The target is the ubiquitin-like protein ATG12B from Streptophyta.

Target sequence: MATESPNSVQKIVVHLRATGGAPILKQSKFKVSGSDKFANVIDFLRRQLHSDSLFVYVNSAFSPNPDESVIDLYNNFGFDGKLVVNYACSMAWG

Starting nanobody, numbered sequentially rather than by an antibody scheme: DVQLQASGGGSVQAGGSLRLSCVASQNISSFSGHGWYRQVPGSQRERVALIYKGRTFYAGSVEGRFTISRDNAKNSIYLQMNNLKPEDSAVYYCRAVRYGPYWGQGTQVTVSS

The predicted pose of the binder on its target:
């Protein structure tokens, strides 16, 4: 519950979850700097999946702007020290 | 740094309504997100409602019954709670995000059947 974070860059655990039949990555958790842009997560997924079609979202269906910072997304949508990022190669979910 | 003061809790019978208010000590237009969370003893806080950069998000259990809103002129965030159910009983916390999170003190909501 303490919120007096240091003034430095906070590391965020990103947990990638496959949805819609997308390939399950061998390494699904990694740390990023909170100051990184969400584009870095998207770029990582593109390199790993080699897919022409990629949807990346948080919560149930919100696709963040690539320019948003990971720390901001974590503090709004994350929990328990991690940000869950869902990905799909098609829009097969509701 | 940022102070959030939540109020408006109370006791109400099932089917009733309450409106929670959260007043910020600083201009809320500079924050990326504002939310309401709730907690029953022994459980983690759960997000009930969130405004993130102009978009609203709700927990499925409250969708259609609760409405989050903000008034920048009054530095205030509101949660309108309609058709309350006993399972909505909890301590409710407001939260604001600017780089890091800030929390208000809780306000108790009790819904009796």

All structures and outcomes here are computed predictions, and none has been confirmed by experiment.

The first step mutates the binder's tyrosine 52 to leucine, and the predicted interface is far worse than that of the parent, the best design so far. Tyr52, in CDR2, rests against the target's Phe62, Glu68, Leu73, Asn76 and Phe77 and hydrogen-bonds to Glu68. With leucine, the model cannot place the binder reliably. Being hydrophobic is apparently not enough here, and the starting design remains the parent.

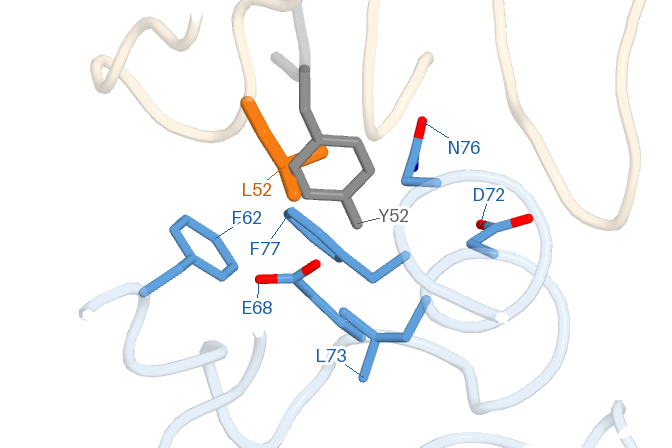
Tyrosine 52 to leucine near the target's Phe62, Glu68 and Phe77, with the old side chain in gray, the new one in orange and target residues in blue. Each close-up shows one of several predicted models, with close polar atoms joined by dashes; the text goes by what most predictions agree on, which may be fewer bonds.

If the binder is given the CDR3 mutation tyrosine 99 to phenylalanine, it will likely bind no differently. Both residues hydrogen-bond to the target's Asn75 through their own backbone, which probably explains why the hydroxyl is dispensable. The parent keeps Tyr99.

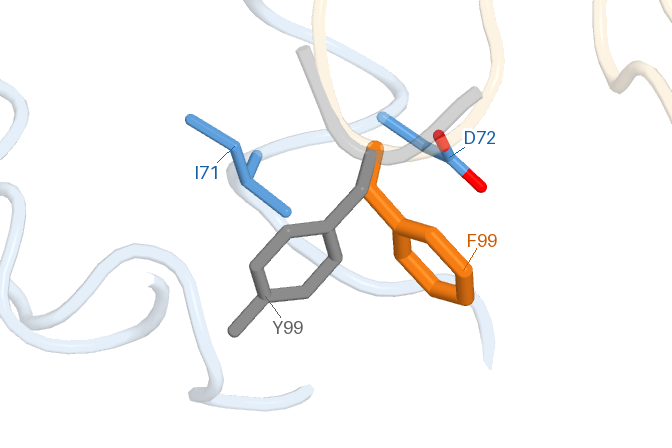
Tyrosine 99 to phenylalanine, shown with the target's Ile71 and Asp72.

If proline 101 to histidine is introduced into CDR3, binding is expected to stay about the same. Proline only grazes the target's Asn75, and histidine does no more. The position seems peripheral, and the mutation is not kept.

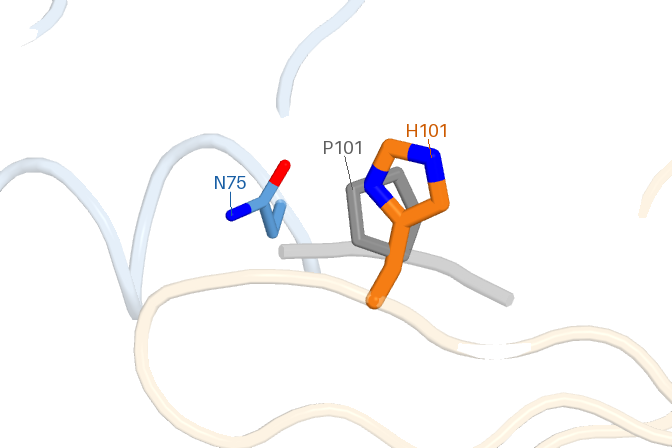
Proline 101 to histidine beside the target's Asn75.

Relative to the parent, glycine 33 to threonine in CDR1 makes the predicted interaction much weaker. Gly33 lies just within reach of the target's Asn76, and the threonine variant has no dependable docked structure. A branched side chain may not fit, or the loop may need the backbone freedom of glycine. Gly33 stays.

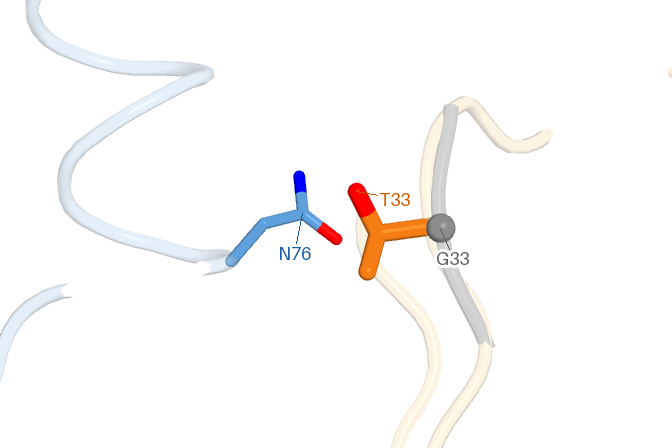
Glycine 33 to threonine, laid onto the parent's pose near the target's Asn76.

In predicted binding, proline 101 to lysine leaves the binder on par with the parent. The long lysine does lie against the target's Asn75, but the binder's Leu50 loses its contact with Asn76. The changes may offset each other, or both may matter little. Pro101 is retained.

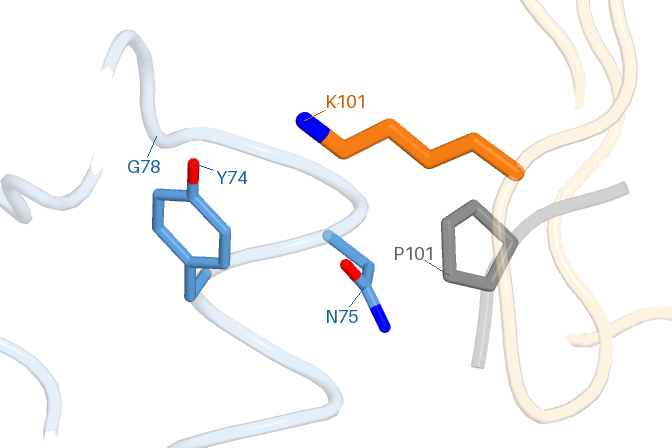
Proline 101 to lysine among the target's Tyr74, Asn75 and Gly78.

The next step mutates tyrosine 52 to serine, and the modelled interface is worse than the parent's. Serine retains a hydroxyl but is presumably too short to reach Glu68 or cover the target's Phe62, Leu73 and Phe77. The binder's placement becomes uncertain, and the mutation is dropped.

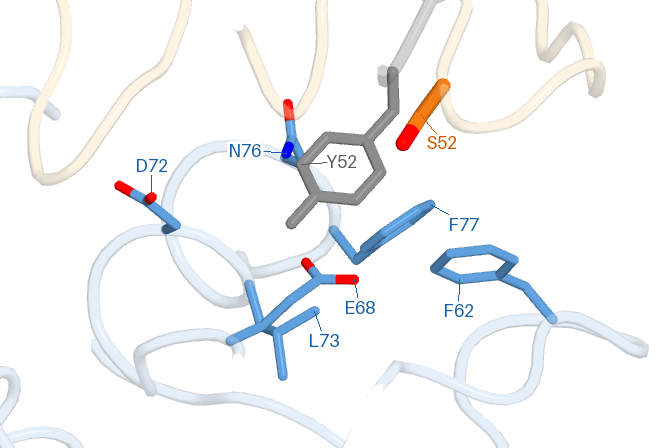
Tyrosine 52 to serine, with the target's Phe62, Glu68, Leu73 and Phe77.

Given the CDR2 mutation phenylalanine 57 to aspartate, the binder will likely bind the target better. Phe57 lies against the target's Phe62 and Phe77. Aspartate gives up Phe77, still touches Phe62, and both contacts and hydrogen-bonds to Asn59.

The effects spread. The binder's Arg55 gains a hydrogen bond to the backbone of the target's Ser63. Framework residue Arg47 loses its hydrogen bonds to Asn59 and the Asn76 backbone, and simply leans on Asn59, while the binder's Ser32 loses its bond to Asp72. A short polar side chain seems to suit this target loop, though the benefit cannot be assigned to any single bond. The Asp57 design becomes the parent.

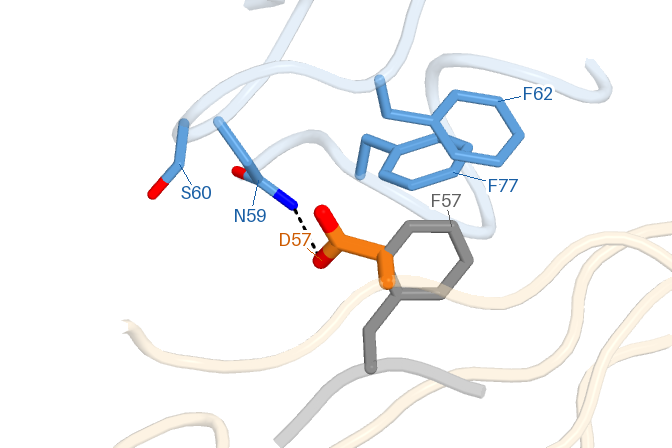
Phenylalanine 57 to aspartate near the target's Asn59, Phe62 and Phe77.

If tyrosine 52 to phenylalanine is introduced, binding is predicted to improve. The ring keeps the same target neighbours, which in this parent are Phe62, Glu68, Asp72, Leu73, Asn76 and Phe77, and only the hydrogen bond to Glu68 disappears. This suggests that the ring is what matters. Burying a hydroxyl carries a desolvation cost, which that bond may not repay. Phe52 is carried forward with Asp57.

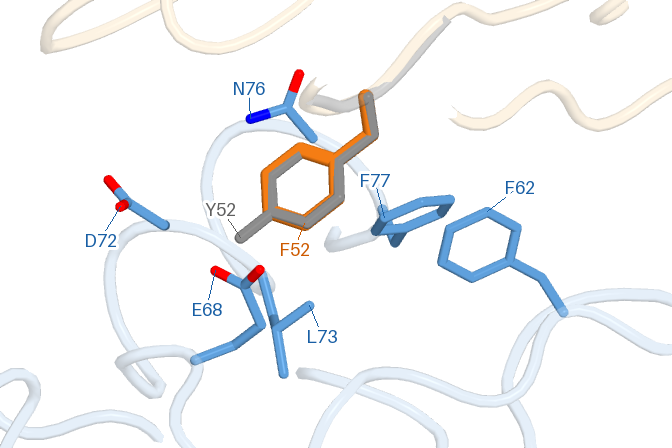
Tyrosine 52 to phenylalanine amid the target's Phe62, Glu68, Asp72, Leu73, Asn76 and Phe77.

Compared with this parent, arginine 55 to lysine in CDR2 makes the modelled interaction far weaker. Arg55 lies against the target's Phe62 and hydrogen-bonds to the Ser63 backbone, whereas the lysine variant finds no convincing arrangement on the target. Charge is conserved, so the loss probably reflects arginine's flat guanidinium group, which can lie on a ring while donating hydrogen bonds. Arg55 stays.

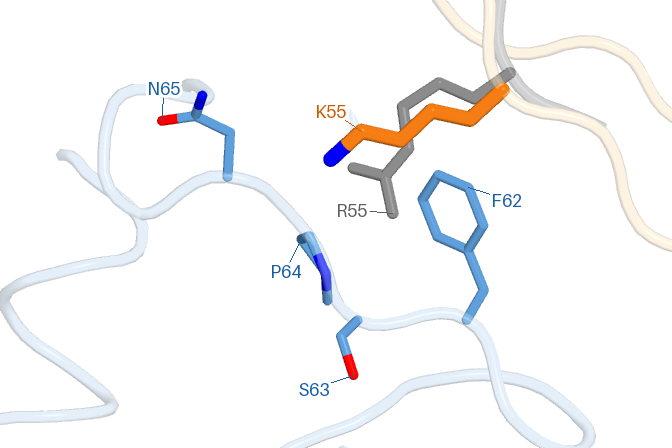
Arginine 55 to lysine beside the target's Phe62, Ser63, Pro64 and Asn65.

In terms of binding, phenylalanine 52 to lysine presumably makes the binder far inferior to the parent. The ring's contacts give way to a complex that cannot be modelled with confidence. The target's Glu68 and Asp72 are nearby, but a flexible, charged chain is likely a poor partner for Phe62, Leu73 and Phe77. The mutation is discarded.

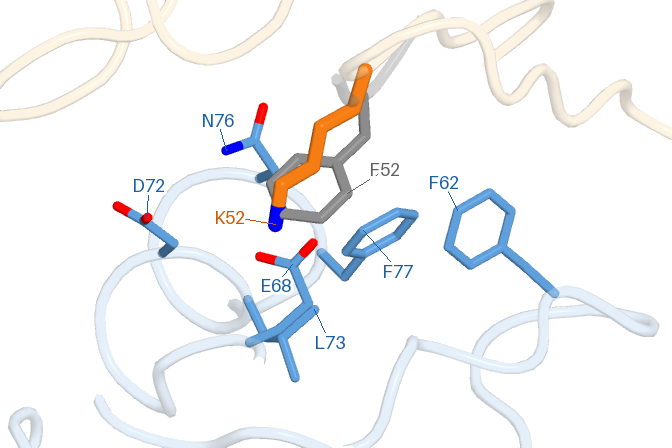
Phenylalanine 52 to lysine, laid onto the parent's pose near the target's Phe62, Glu68, Asp72 and Phe77.

The following step mutates leucine 50 to isoleucine in CDR2, and the computed interface is better than the parent's. Both side chains sit against the target's Phe77, so the contacts do not explain the gain. Branching closer to the backbone may give a snugger fit or steady the strand. Ile50 joins Phe52 and Asp57 in the parent.

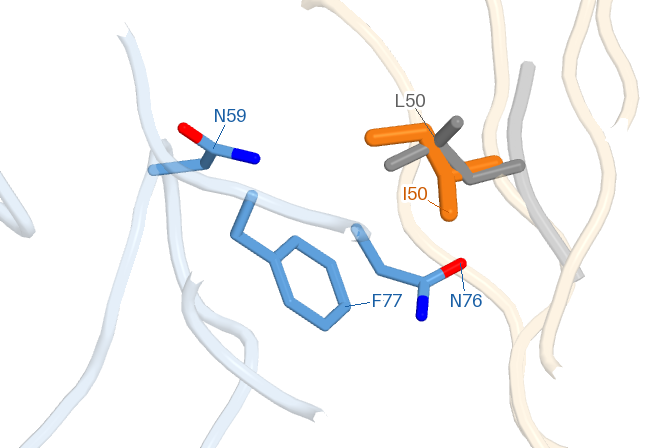
Leucine 50 to isoleucine, with the target's Asn59, Asn76 and Phe77.

With phenylalanine 52 mutated to serine, the binder will likely bind much worse. As when serine replaces tyrosine, no trustworthy binding mode emerges. So small a residue presumably leaves a gap where the ring meets the target's Phe62, Leu73 and Phe77. The parent is unchanged.

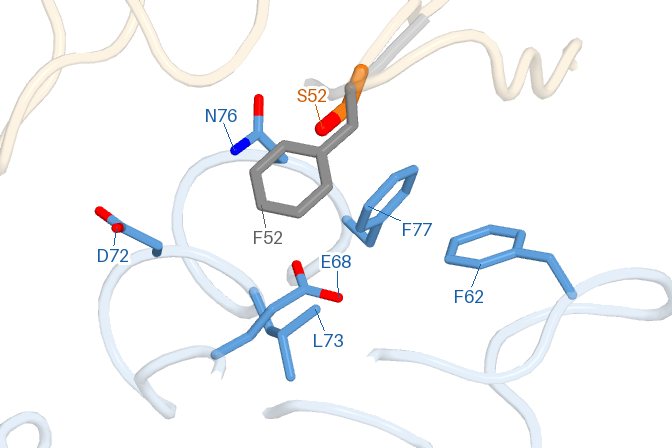
Phenylalanine 52 to serine near the target's Phe62, Leu73 and Phe77.

If valine 97 to asparagine is introduced into CDR3, binding is expected to weaken. Val97 rests on the target's helical residues Asn75 and Asn76. Asparagine keeps those contacts and adds a hydrogen bond to Asn76, and the binder's Tyr99 now touches the target's Pro6. However, the binder's Arg95 loses its hydrogen bond to the Asn76 backbone. The new bond may thus displace a more useful one, and Val97 stays.

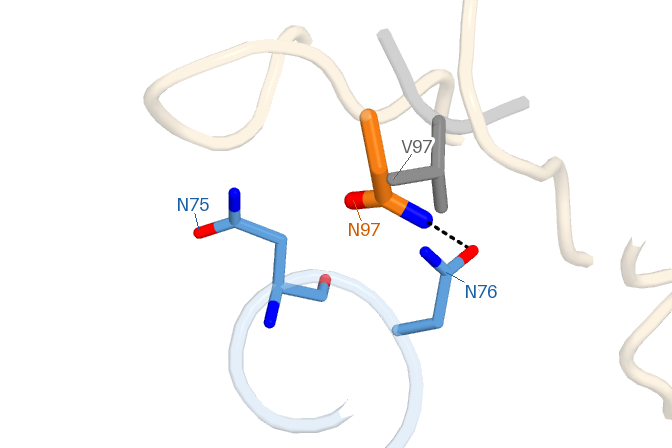
Valine 97 to asparagine against the target's Asn75 and Asn76.

Relative to the parent, arginine 55 to serine makes the predicted interaction much weaker. In this parent, Arg55 contacts the target's Phe62 and hydrogen-bonds to both Asn65 and the Ser63 backbone. Serine still touches Phe62 but makes neither bond. Together with the lysine result, this suggests that the loop needs both the reach and the head group of arginine, which is retained.

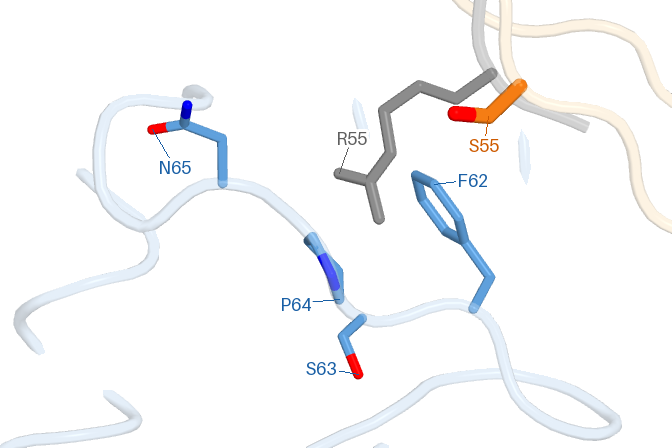
Arginine 55 to serine beside the target's Phe62, Ser63 and Asn65.

In modelled binding, lysine 53 to glutamate in CDR2 leaves the binder far inferior to the parent. Lys53 lies along the target's Glu68 and forms salt bridges with it and with Asp72. With glutamate, the model no longer settles on a complex. Reversing the charge most likely turns attraction into repulsion, and the parent keeps Lys53.

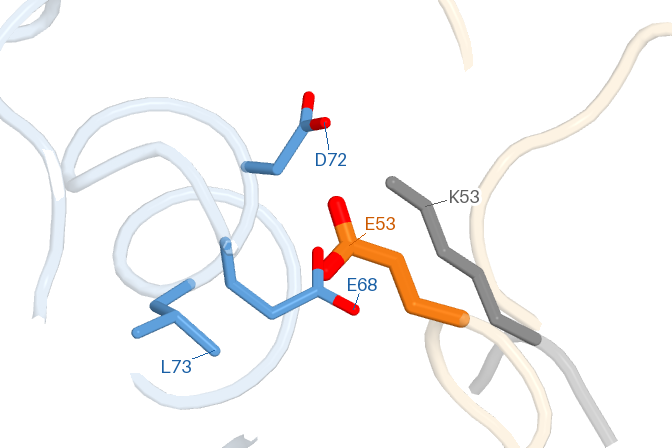
Lysine 53 to glutamate, laid onto the parent's pose near the target's Glu68, Asp72 and Leu73.

Another step mutates glycine 33 to isoleucine, and the predicted interface is far worse than the parent's. Glycine's faint contact with the target's Asn76 is again replaced by an unreliable docking. Polar threonine and nonpolar isoleucine fare alike, which points to space or backbone shape rather than polarity. A residue can matter while making almost no contact, and Gly33 remains.

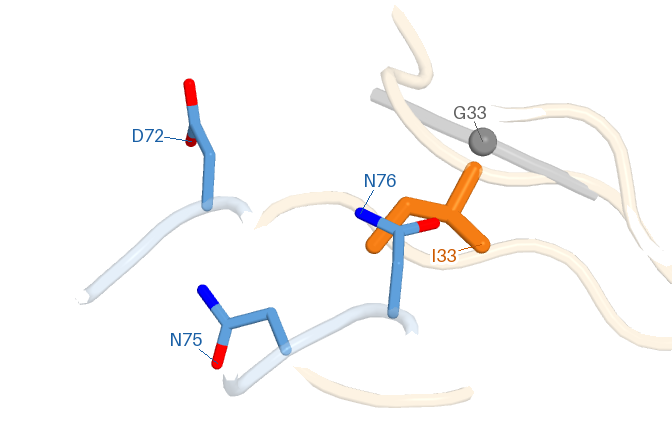
Glycine 33 to isoleucine, laid onto the parent's pose near the target's Asp72, Asn75 and Asn76.

If the binder is given valine 97 to leucine, it will likely bind far worse. Valine fits against the target's Asn75 and Asn76, but the leucine variant cannot be positioned with any assurance. Leucine and asparagine both branch farther from the backbone than valine, so its compact shape may be what this spot requires. The mutation is not adopted.

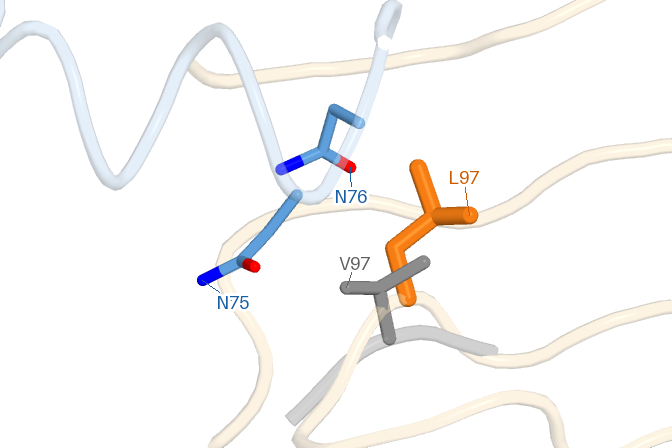
Valine 97 to leucine, laid onto the parent's pose beside the target's Asn75 and Asn76.

If aspartate 57 to glutamate is introduced, binding is predicted to weaken sharply. Glutamate keeps the hydrogen bond to the target's Asn59 and the contacts with Asn59 and Phe62, and adds a bond to the Ser60 backbone. Elsewhere, the binder's Arg95 loses its bond to the Asn76 backbone. These changes hardly account for so large a drop, though the longer side chain may shift the binder's seating. Asp57 stays.

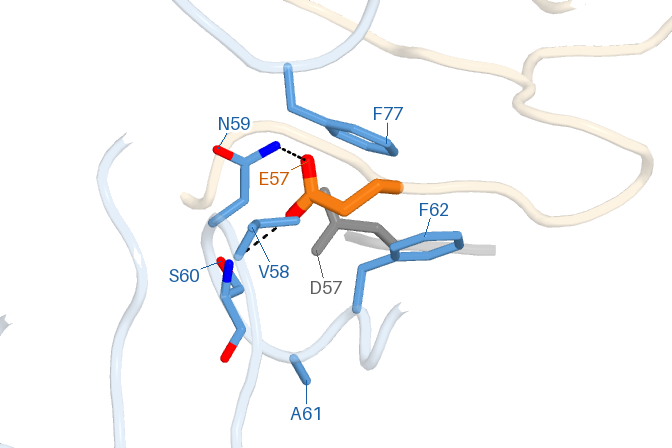
Aspartate 57 to glutamate near the target's Asn59, Ser60 and Phe62.

Set against the parent, phenylalanine 52 to asparagine makes the computed interaction far weaker. A small polar amide presumably cannot cover the target's Phe62, Leu73 and Phe77 as the ring does. As with every non-aromatic residue tried here, the binder's position is left in doubt, and Phe52 is kept.

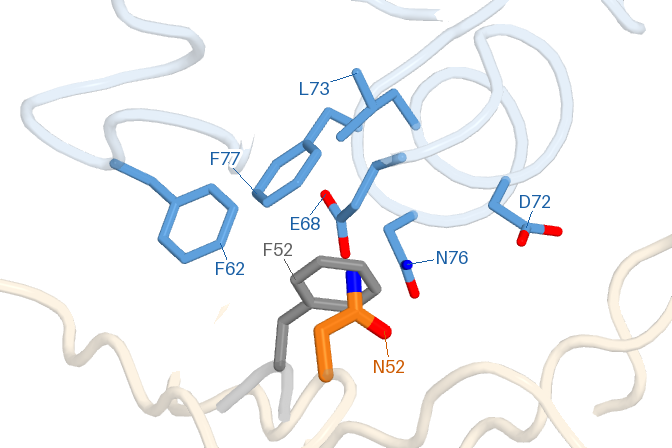
Phenylalanine 52 to asparagine, with the target's Phe62, Leu73, Asn76 and Phe77.

The best design overall carries phenylalanine 57 to aspartate, tyrosine 52 to phenylalanine and leucine 50 to isoleucine, all in CDR2. It is predicted to bind far better than the starting nanobody, although its modelled interface is only moderately confident.

Final sequence: DVQLQASGGGSVQAGGSLRLSCVASQNISSFSGHGWYRQVPGSQRERVAIIFKGRTDYAGSVEGRFTISRDNAKNSIYLQMNNLKPEDSAVYYCRAVRYGPYWGQGTQVTVSS

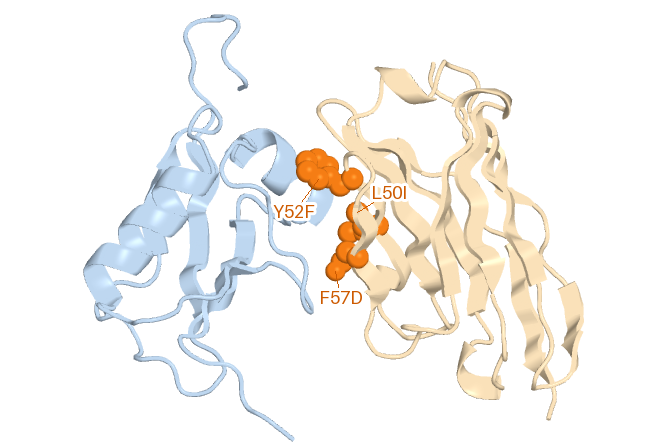
The whole final complex, with the target in pale blue, the binder in pale orange and the side chains that differ from the start as orange spheres.

The predictions favor a binder that uses CDR2 to cover the target's hydrophobic Phe62, Leu73 and Phe77 and to complement the polar residues around them. They call for an aromatic ring at binder position 52, preferably phenylalanine, with isoleucine at 50 against Phe77. Around this core they favor lysine at 53 for the acidic Glu68 and Asp72, arginine at 55 for Phe62, Ser63 and Asn65, and a short aspartate at 57 for Asn59.

At the target's Asn75 and Asn76, they favor glycine at binder position 33 and compact valine at 97. Ser32 and Arg95 supply hydrogen bonds there, though neither is tested by mutation. Positions 99 and 101 tolerate the changes tried without benefiting from them.

The predictions argue against removing the ring at 52, placing a negative charge at 53, adding bulk at 33, or replacing Arg55. They also caution against seemingly mild changes, such as lengthening the side chain at 57 or 97, and against assuming that an added hydrogen bond makes a better design.